Biochemist: Which surface of thymocyte nuclear protein 1 does this antibody Fv cover? These are the starting sequences.

Target: MRYWLMKSEPESFSIDDLKKRPNKTEPWDGVRNYQARNFMRDQMQVGDQVFFYHSNCDVPGIYGLAEIASTAYPDPTQFIENHHHYDATAKPEEPRWMLVDVRYLRHLKKPISLNLLKEHVEKLQGCPLIMKGNRLSVMPIRPEHWKAILALE

Binder: VH: QVQLVESGPALVKPTQTLTLTCSFSGFSLSTGGIAVSWIRQPPGKALEWLALILSNDIKFYSSSLKTRLTISKDTSKSQVVLTMTNMDPVDTATYYCARVAFYEGGFMFPFDLWGRGTLVTVSS VL: QPVLTQPPSASGTPGQRVTISCSGSSSYKELHGVSWYQQVPGTAPKLLIYGDDSRPSGVPDRFSGSKSATSASLAISGLQSEDEADYYCAALDVKLALAWVFGGGTKLTVL

In silico complex, binder last:
């Protein structure tokens, strides 16, 4: 069992939108960072637990839990010219970008804001989410950090 | 108004090259978000996907048949062409062209419109 | 290419609910982007379900799709005589972004 945090802008796709999806599942498309792609391609397994994080909004933070619902497979949006995630350099025979399916589990009782997480830095030593300069939209969470973060619910 | 029509030879001899044309109307391949695909169906058998071409000329082929297939388009004529080399009697099938549509938000409508199909018989 | 397995036939009486399954082979267990097609004999296929469980405009709501990780189902409720047709599932090929694999098809008979 591994633990992840995945960021989404709620104006584009929120935890509420995920809950409303068929089978409460959505392809996590549009990832265009190589390190995040490598996490999805090389490390994620079905059933891994996910903090659904809202970014670029009034109160950034963790709003719900989800799980990884598929192994990684090619992201078709890289090939669609009128799509905002289009990559003109991607090749059909060797797709550059991958995605996984993500399934809704639950809302948190209260969102765990980024500000609240930063107030508990001593419990979260080495957590990538609070590290200065980290811009990853997909990141691993150590089990001790997962437990500490959930305790803030 | 929106339609696709397949055309090509009804009869082909073994080893010959098949060329099929899909002529379509009511939509264009000059803008993004549209693709045209070829699918075949041997008599009494299942559908088999062959190839797809996107508006930006990106192409995908069936892995098992890719050495025999070429797909191309002529946007000004609203046509997509499939070429299949080294025809064999097992390639006898109805050949369909079909549309794939992509909408903003990442939704895909696979084969939302089909042509009526054209039967190609390969006989010795 | 992996094969999607469907039962070769299914049957029901008018008004009943019938389900048709679609599952991947051992080398193609995960299904992605499942769609379903109805083919009345002598005609081209028609899209019934896309994106695992969504209906295009004009398809009656008695047709519904569902999916688990390794299998998909088409359900037809309130079965009618005009539902007698062949039904095909299709899914995305996991190796290519925009390639498809079709199931073997199911002949539905309405008794």
């Amino acid at each position: 069992m591994r633990y992840w945090l995945m960021k989404s802008e709620p104006e584009s796709f929120s935890i509420d939108d995920l809950k409303k999806r068929p089978n409460k599942t959505e392809p996590w498309d549009g990832v265009r960072n190589y390190q995040a792609r490598n996490f999805m391609r090389d490390q994620m397994q079905v059933g891994d637990q996910v903090f659904f994080y809202h970014s670029n909004c009034d109160v950034p933070g963790i709003y719900g839990l989800a799980e990884i619902a598929s192994t990684a497979y090619p992201d078709p949006t890289q090939f669609i010219e009128n799509h905002h995630h289009y990559d003109a350099t991607a090749k059909p025979e060797e797709p550059r970008w991958m995605l996984v399916d993500v399934r809704y589990l639950r809302h948190l009782k209260k969102p765990i804001s980024l500000n609240l997480l930063k107030e508990h830095v001593e419990k979260l030593q080495g957590c990538p989410l609070i590290m200065k300069g980290n811009r990853l939209s997909v990141m691993p969470i150590r089990p001790e950090h997962w437990k500490a973060i959930l305790a803030l619910e | 108004q929106v339609q696709l029509v397949e055309s090509g030879p009804a009869l082909v001899k073994p080893t010959q090259t098949l060329t099929l044309t899909c002529s379509f109307s009511g939509f264009s391949l000059s803008t993004g978000g549209i693709a045209v695909s070829w699918i075949r169906q041997p008599p009494g058998k299942a559908l088999e996907w062959l190839a797809l071409i996107l508006s930006n000329d990106i192409k995908f082929y069936s892995s098992s048949l890719k050495t025999r297939l070429t797909i191309s388009k002529d946007t000004s004529k609203s046509q997509v062409v499939l070429t299949m080399t080294n025809m064999d009697p097992v390639d006898t099938a109805t050949y369909y062209c079909a549309r794939v549509a992509f909408y903003e938000g990442g939704f895909m409508f696979p084969f939302d419109l089909w042509g009526r199909g054209t039967l190609v018989t390969v006989s010795s | 290419q992996p094969v999607l397995t469907q039962p070769p036939s299914a049957s029901g009486t008018p008004g009943q609910r019938v389900t048709i399954s679609c599952s991947g082979s051992s080398s193609y267990k995960e299904l992605h982007g499942v769609s379903w097609y109805q083919q009345v004999p002598g005609t081209a296929p028609k899209l019934l379900i896309y994106g695992d469980d969504s209906r295009p405009s004009g398809v009656p709501d008695r047709f519904s799709g569902s999916k688990s990780a390794t299998s998909a189902s088409l359900a037809i409720s309130g079965l009618q005589s005009e539902d007698e047709a062949d039904y095909y599932c299709a899914a995305l090929d996991v190796k290519l972004a925009l390639a498809w694999v079709f199931g073997g098809g199911t002949k539905l008979t309405v008794l």

Structural biologist: Mostly loops and a short helix. The heavy chain lies over target Phe79 to Asn82 and Pro92; the light chain reaches Pro22, Ser70, Thr71, Tyr73 and Pro76. Numbering is sequential along each chain, and binder residues are marked heavy or light. Every structure and binding verdict here is computed, not measured.

Biochemist: In the opening round, does glutamine in place of light Leu98 compromise recognition?

Structural biologist: Yes, predicted recognition suffers badly. Leucine, in the third light loop, rests against target Pro76, and the variant cannot be placed reliably. A polar amide probably suits that nonpolar ring poorly. The starting design remains the incumbent, our running best.

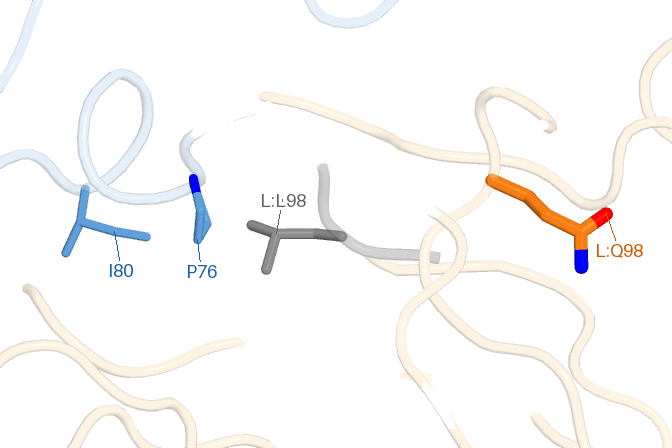
Glutamine (orange) in place of light Leu98 (gray), overlaid on the earlier pose, with target Pro76 and Ile80 (blue). Dashes in these pictures mark polar contacts in a single prediction; some don't hold up in repeat predictions, and the text doesn't count them.

Biochemist: What does leucine in place of heavy Phe60 do to affinity?

Structural biologist: It lowers predicted affinity. Phenylalanine, in the second heavy loop, lies against target Phe79 and Pro92; with leucine, no dependable pose emerges. Those rings may need a broad aromatic partner.

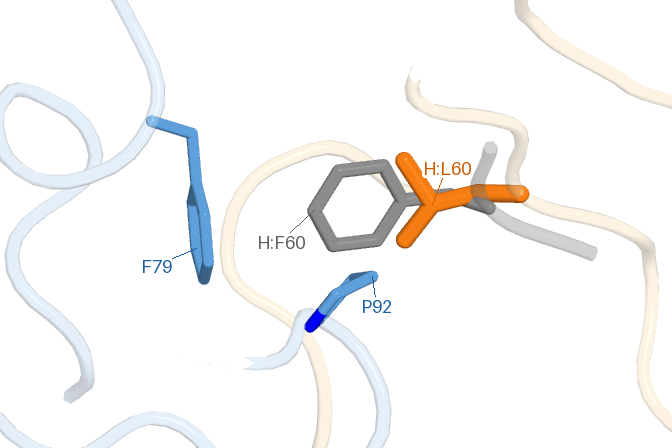
Leucine in place of heavy Phe60, with target Phe79 and Pro92.

Biochemist: My budget covers only improvements. Does histidine in place of light Glu30 qualify?

Structural biologist: It qualifies; predicted binding rises. Glutamate, in the first light loop, touches target Ser70 and hydrogen-bonds to Thr71, while histidine keeps no lasting contact. But the binder shifts, gaining hydrogen bonds from heavy Asn56 to target Tyr86, the heavy Phe102 backbone to Asn82, and light His32 to Tyr73. It gives up heavy Gly32's bond to Asn82 and heavy Phe107's contact with Arg21. The benefit seems to lie in that repositioning. This becomes the incumbent.

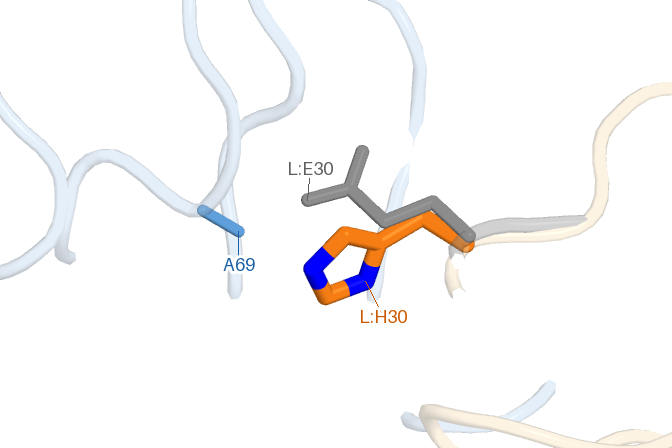
Histidine in place of light Glu30, with the old binder overlaid on the new pose near target Ala69.

Biochemist: With aspartate in place of heavy Phe102, does the binder attach better?

Structural biologist: No, it is predicted to attach far less well. Phenylalanine, in the third heavy loop, covers target Ile80 and bonds to Asn82 through its backbone. Aspartate only grazes Ile80, and light Asp52 loses a salt bridge to target Arg21. A short, charged group is presumably a poor partner for isoleucine.

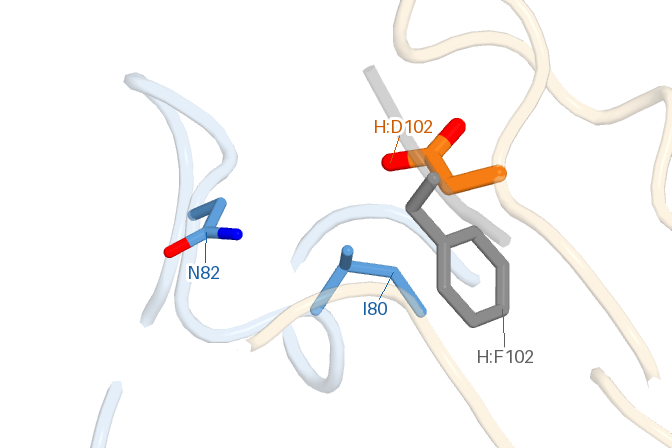
Aspartate in place of heavy Phe102, with target Ile80 and Asn82.

Biochemist: Is tyrosine in place of light Leu98 an upgrade or a downgrade?

Structural biologist: A large predicted downgrade. Leucine's contact with target Pro76 again gives way to an uncertain pose. Since glutamine also fares badly, I infer a preference for a compact, nonpolar side chain.

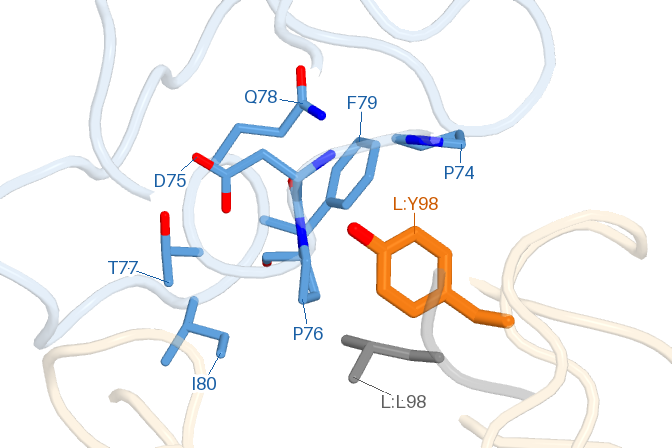
Tyrosine in place of light Leu98, overlaid on the earlier pose beside target Pro74 through Ile80.

Biochemist: Does serine in place of heavy Gly33 compromise recognition?

Structural biologist: Yes, in the prediction. Either residue, in the first heavy loop, merely brushes target Asn82. Light His30 gains a bond to the target Ala69 backbone, but heavy Phe102 loses its bond to Asn82, and light His32 its packing on Asp101. The loop may need glycine's flexibility.

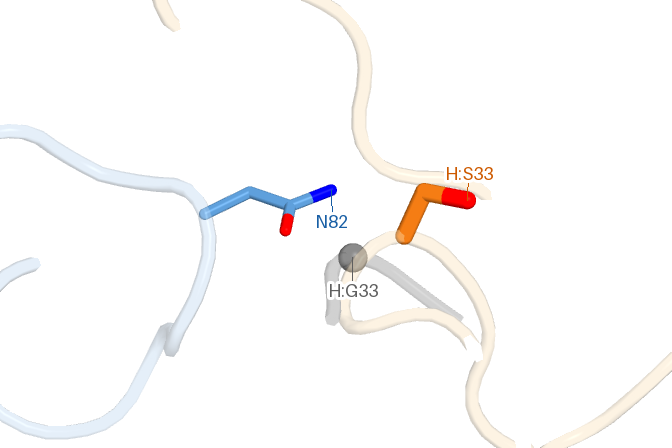
Serine in place of heavy Gly33, with target Asn82.

Biochemist: What does tyrosine in place of heavy Gly32 do to affinity?

Structural biologist: Computed affinity falls. Glycine skims target Glu81 and Asn82, whereas tyrosine presses against both. Despite new light-chain contacts, heavy Asn56 loses its bond to target Tyr86 and light His32 its packing on Asp101. Added bulk here seems to unsettle the rest.

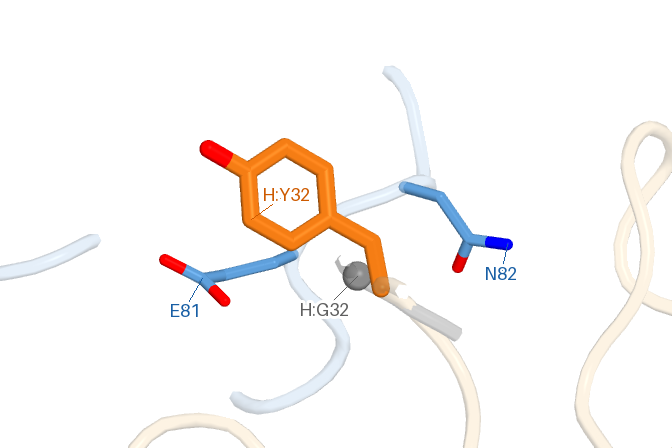
Tyrosine in place of heavy Gly32, with target Glu81 and Asn82.

Biochemist: Does serine in place of light Asp53 earn a share of the budget?

Structural biologist: It doesn't; predicted binding drops. Aspartate, in the second light loop, sits against target Pro22, which serine hardly reaches. The binder moves, and light His32 loses its hydrogen bonds to target Tyr73 and Asp101. Removing a negative charge near target Arg21 may also matter.

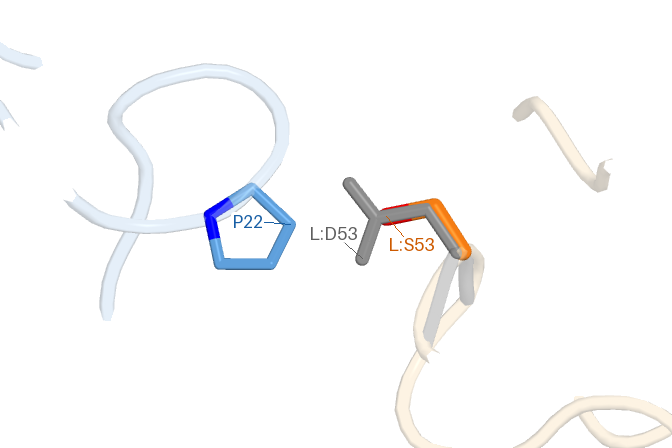
Serine in place of light Asp53, with the old binder overlaid on the new pose beside target Pro22.

Biochemist: With leucine in place of heavy Ile58 and tryptophan in place of heavy Phe60, does it attach better?

Structural biologist: Yes, it is predicted to attach better. Both positions still lie against target Phe79 and Pro92. Heavy Gly32 regains its backbone bond to Asn82, while heavy Asn56 lets go of Tyr86 and light Leu98 of Pro76. The new pair may fit those rings more fully, but neither mutation can take the credit alone. Both enter the incumbent.

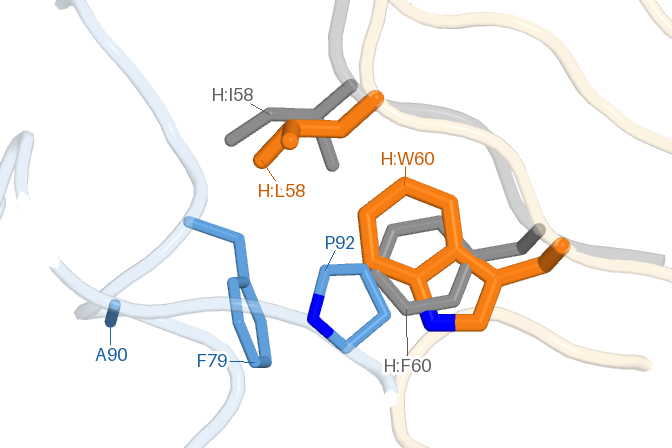
Leucine and tryptophan in place of heavy Ile58 and Phe60, with target Phe79, Ala90 and Pro92.

Biochemist: Upgrade or downgrade: tyrosine in place of heavy Gly33, with glutamate in place of heavy Leu58?

Structural biologist: A steep downgrade, by prediction. Glycine sits at the edge of target Asn82 and leucine against Phe79 and Pro92; the variant has no trustworthy pose. Crowding the loop or putting charge on a nonpolar patch could each be responsible.

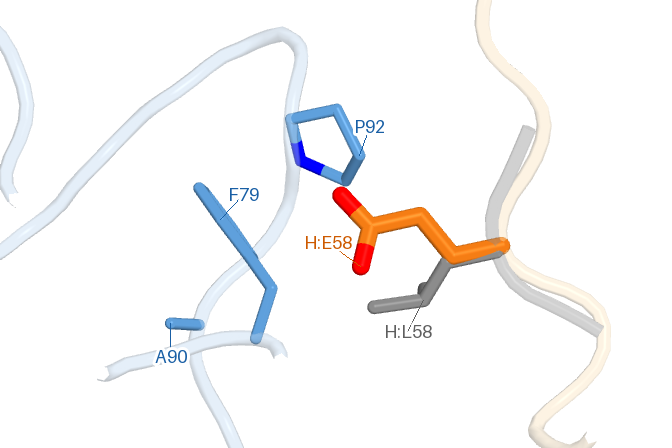
Glutamate in place of heavy Leu58, overlaid on the earlier pose with target Phe79, Ala90 and Pro92.

Biochemist: Does lysine in place of light Ser54 compromise recognition?

Structural biologist: No, predicted recognition improves. Serine has no persistent contact, and lysine brings a positive charge near target Arg21, which should repel it. The contacts don't explain the gain. Lysine joins the incumbent.

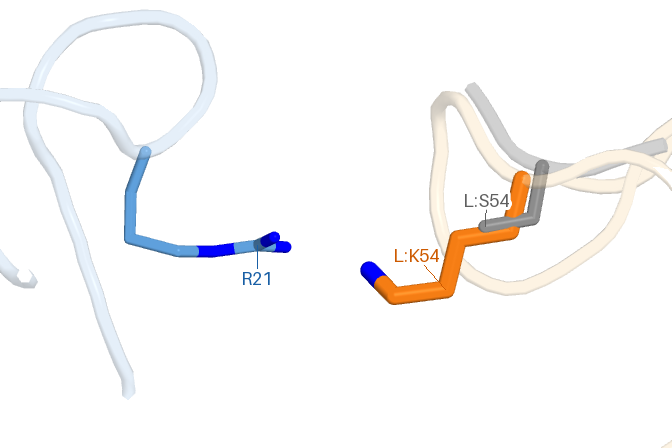
Lysine in place of light Ser54, with target Arg21.

Biochemist: What does tyrosine in place of light Asp53 do to affinity?

Structural biologist: It lowers the modelled affinity. Aspartate now forms a salt bridge with target Arg21 besides touching Pro22. Tyrosine covers Pro22, Asn23 and Thr25 and hydrogen-bonds to Asn23, but forfeits the bridge. The pose moves, breaking the hydrogen bonds of heavy Gly32 and those of light His32 to target Tyr73 and Asp101. Taken with serine, this suggests the negative charge is worth more than extra surface.

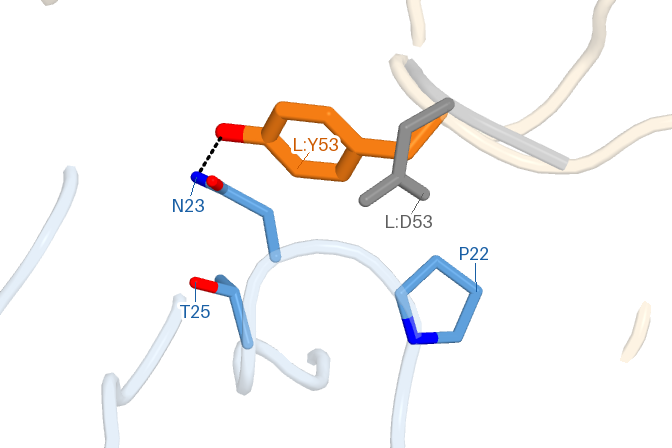
Tyrosine in place of light Asp53, with the old binder overlaid on the new pose beside target Pro22, Asn23 and Thr25.

Biochemist: Does proline in place of light Val94 qualify for funding?

Structural biologist: It doesn't; expected binding declines. Valine, in the third light loop, leans on target Tyr73, while proline only skims Pro74. The binder shifts, light His32 trades its bonds to target Tyr73 and Asp101 for Thr71, and light Asp52 nears the similarly charged Asp101. Proline's rigid backbone may reshape the loop.

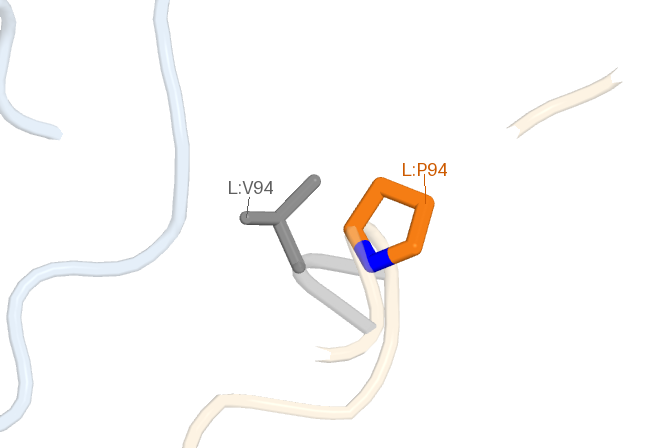
Proline in place of light Val94, with the old binder overlaid on the new pose and no target residue close enough to draw.

Biochemist: With arginine in place of heavy Gly105 and asparagine in place of light Tyr28, does it attach better?

Structural biologist: No, less well in the model. Neither original residue holds a stable contact, nor does asparagine. Arginine forms a salt bridge with target Glu26, but the pose shifts and light Ala69 loses its backbone bond to target Asn23. I can't separate the mutations' effects.

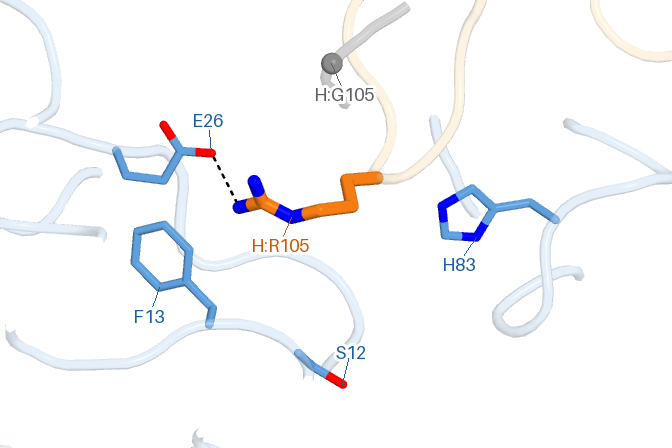
Arginine in place of heavy Gly105, with the old binder overlaid on the new pose near target Ser12, Phe13, Glu26 and His83.

Biochemist: Is asparagine in place of heavy Gly32 an upgrade or a downgrade?

Structural biologist: A predicted downgrade. Glycine's backbone bond to target Asn82 gives way to packing against Glu81. As with tyrosine, a side chain seems to hinder this loop's fit.

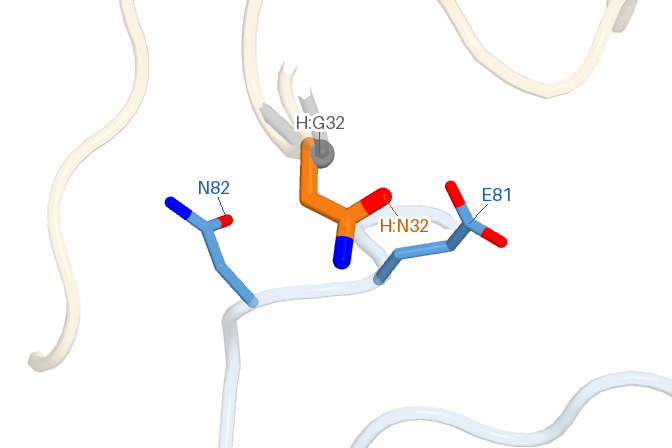
Asparagine in place of heavy Gly32, with target Glu81 and Asn82.

Biochemist: Does arginine in place of heavy Gly105, with serine in place of light Lys95, compromise recognition?

Structural biologist: Yes, computed recognition weakens. Like glycine, arginine finds no regular partner this time, and serine grazes target Pro74 just as lysine does. The framework residues light Lys67 and Ala69 lose their backbone bonds to target Asn23. Arginine is common to both paired variants, but never appears alone, so it is only a suspect.

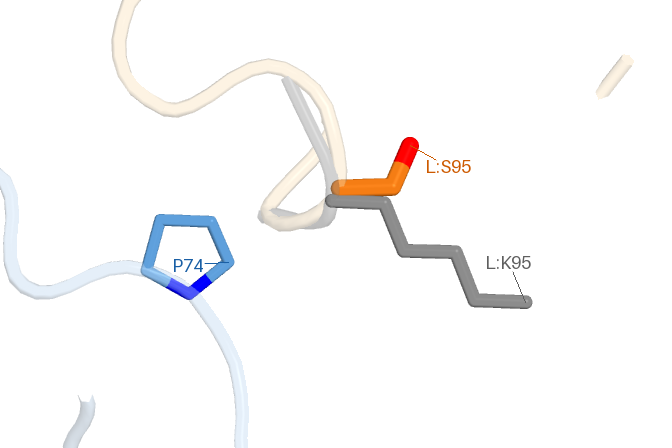
Serine in place of light Lys95, with target Pro74.

Biochemist: Which design comes out best overall?

Structural biologist: The incumbent carrying light His30 and Lys54 with heavy Leu58 and Trp60. It is predicted to bind far better than the start, with a confidently modelled interface.

Its sequence: VH: QVQLVESGPALVKPTQTLTLTCSFSGFSLSTGGIAVSWIRQPPGKALEWLALILSNDLKWYSSSLKTRLTISKDTSKSQVVLTMTNMDPVDTATYYCARVAFYEGGFMFPFDLWGRGTLVTVSS VL: QPVLTQPPSASGTPGQRVTISCSGSSSYKHLHGVSWYQQVPGTAPKLLIYGDDKRPSGVPDRFSGSKSATSASLAISGLQSEDEADYYCAALDVKLALAWVFGGGTKLTVL

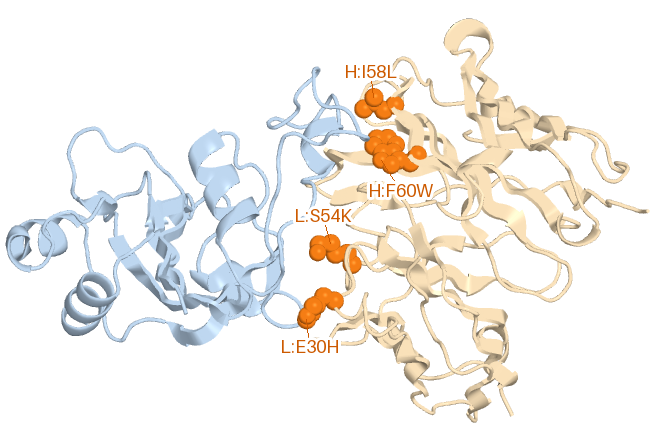
The whole final complex, with the target pale blue, the binder pale orange and side chains that differ from the start as orange spheres.

Biochemist: So what does this target want from a binder?

Structural biologist: The predictions favor nonpolar cover for target Phe79, Pro92 and Ile80: leucine at heavy 58 paired with tryptophan at heavy 60, and phenylalanine at heavy 102. Beside target Asn82 they favor glycine at heavy 32 and 33, with heavy Asn56 bonding to the Phe79 backbone.

On the light chain, they favor aspartates at 52 and 53 facing target Arg21, His32 bonding to Tyr73 and Asp101, Val94 against Tyr73, and framework backbone bonds to Asn23. Light 98 prefers leucine to glutamine or tyrosine, even though its Pro76 contact fades. Light His30 and Lys54 help without any evident attractive contact of their own.

They argue against charge on the nonpolar patches, a smaller residue at heavy 60, side chains on those glycines, proline at light 94, and giving up the acid at light 53. A new contact is a poor bargain in these models when it comes with the loss of established hydrogen bonds and no comparable replacements.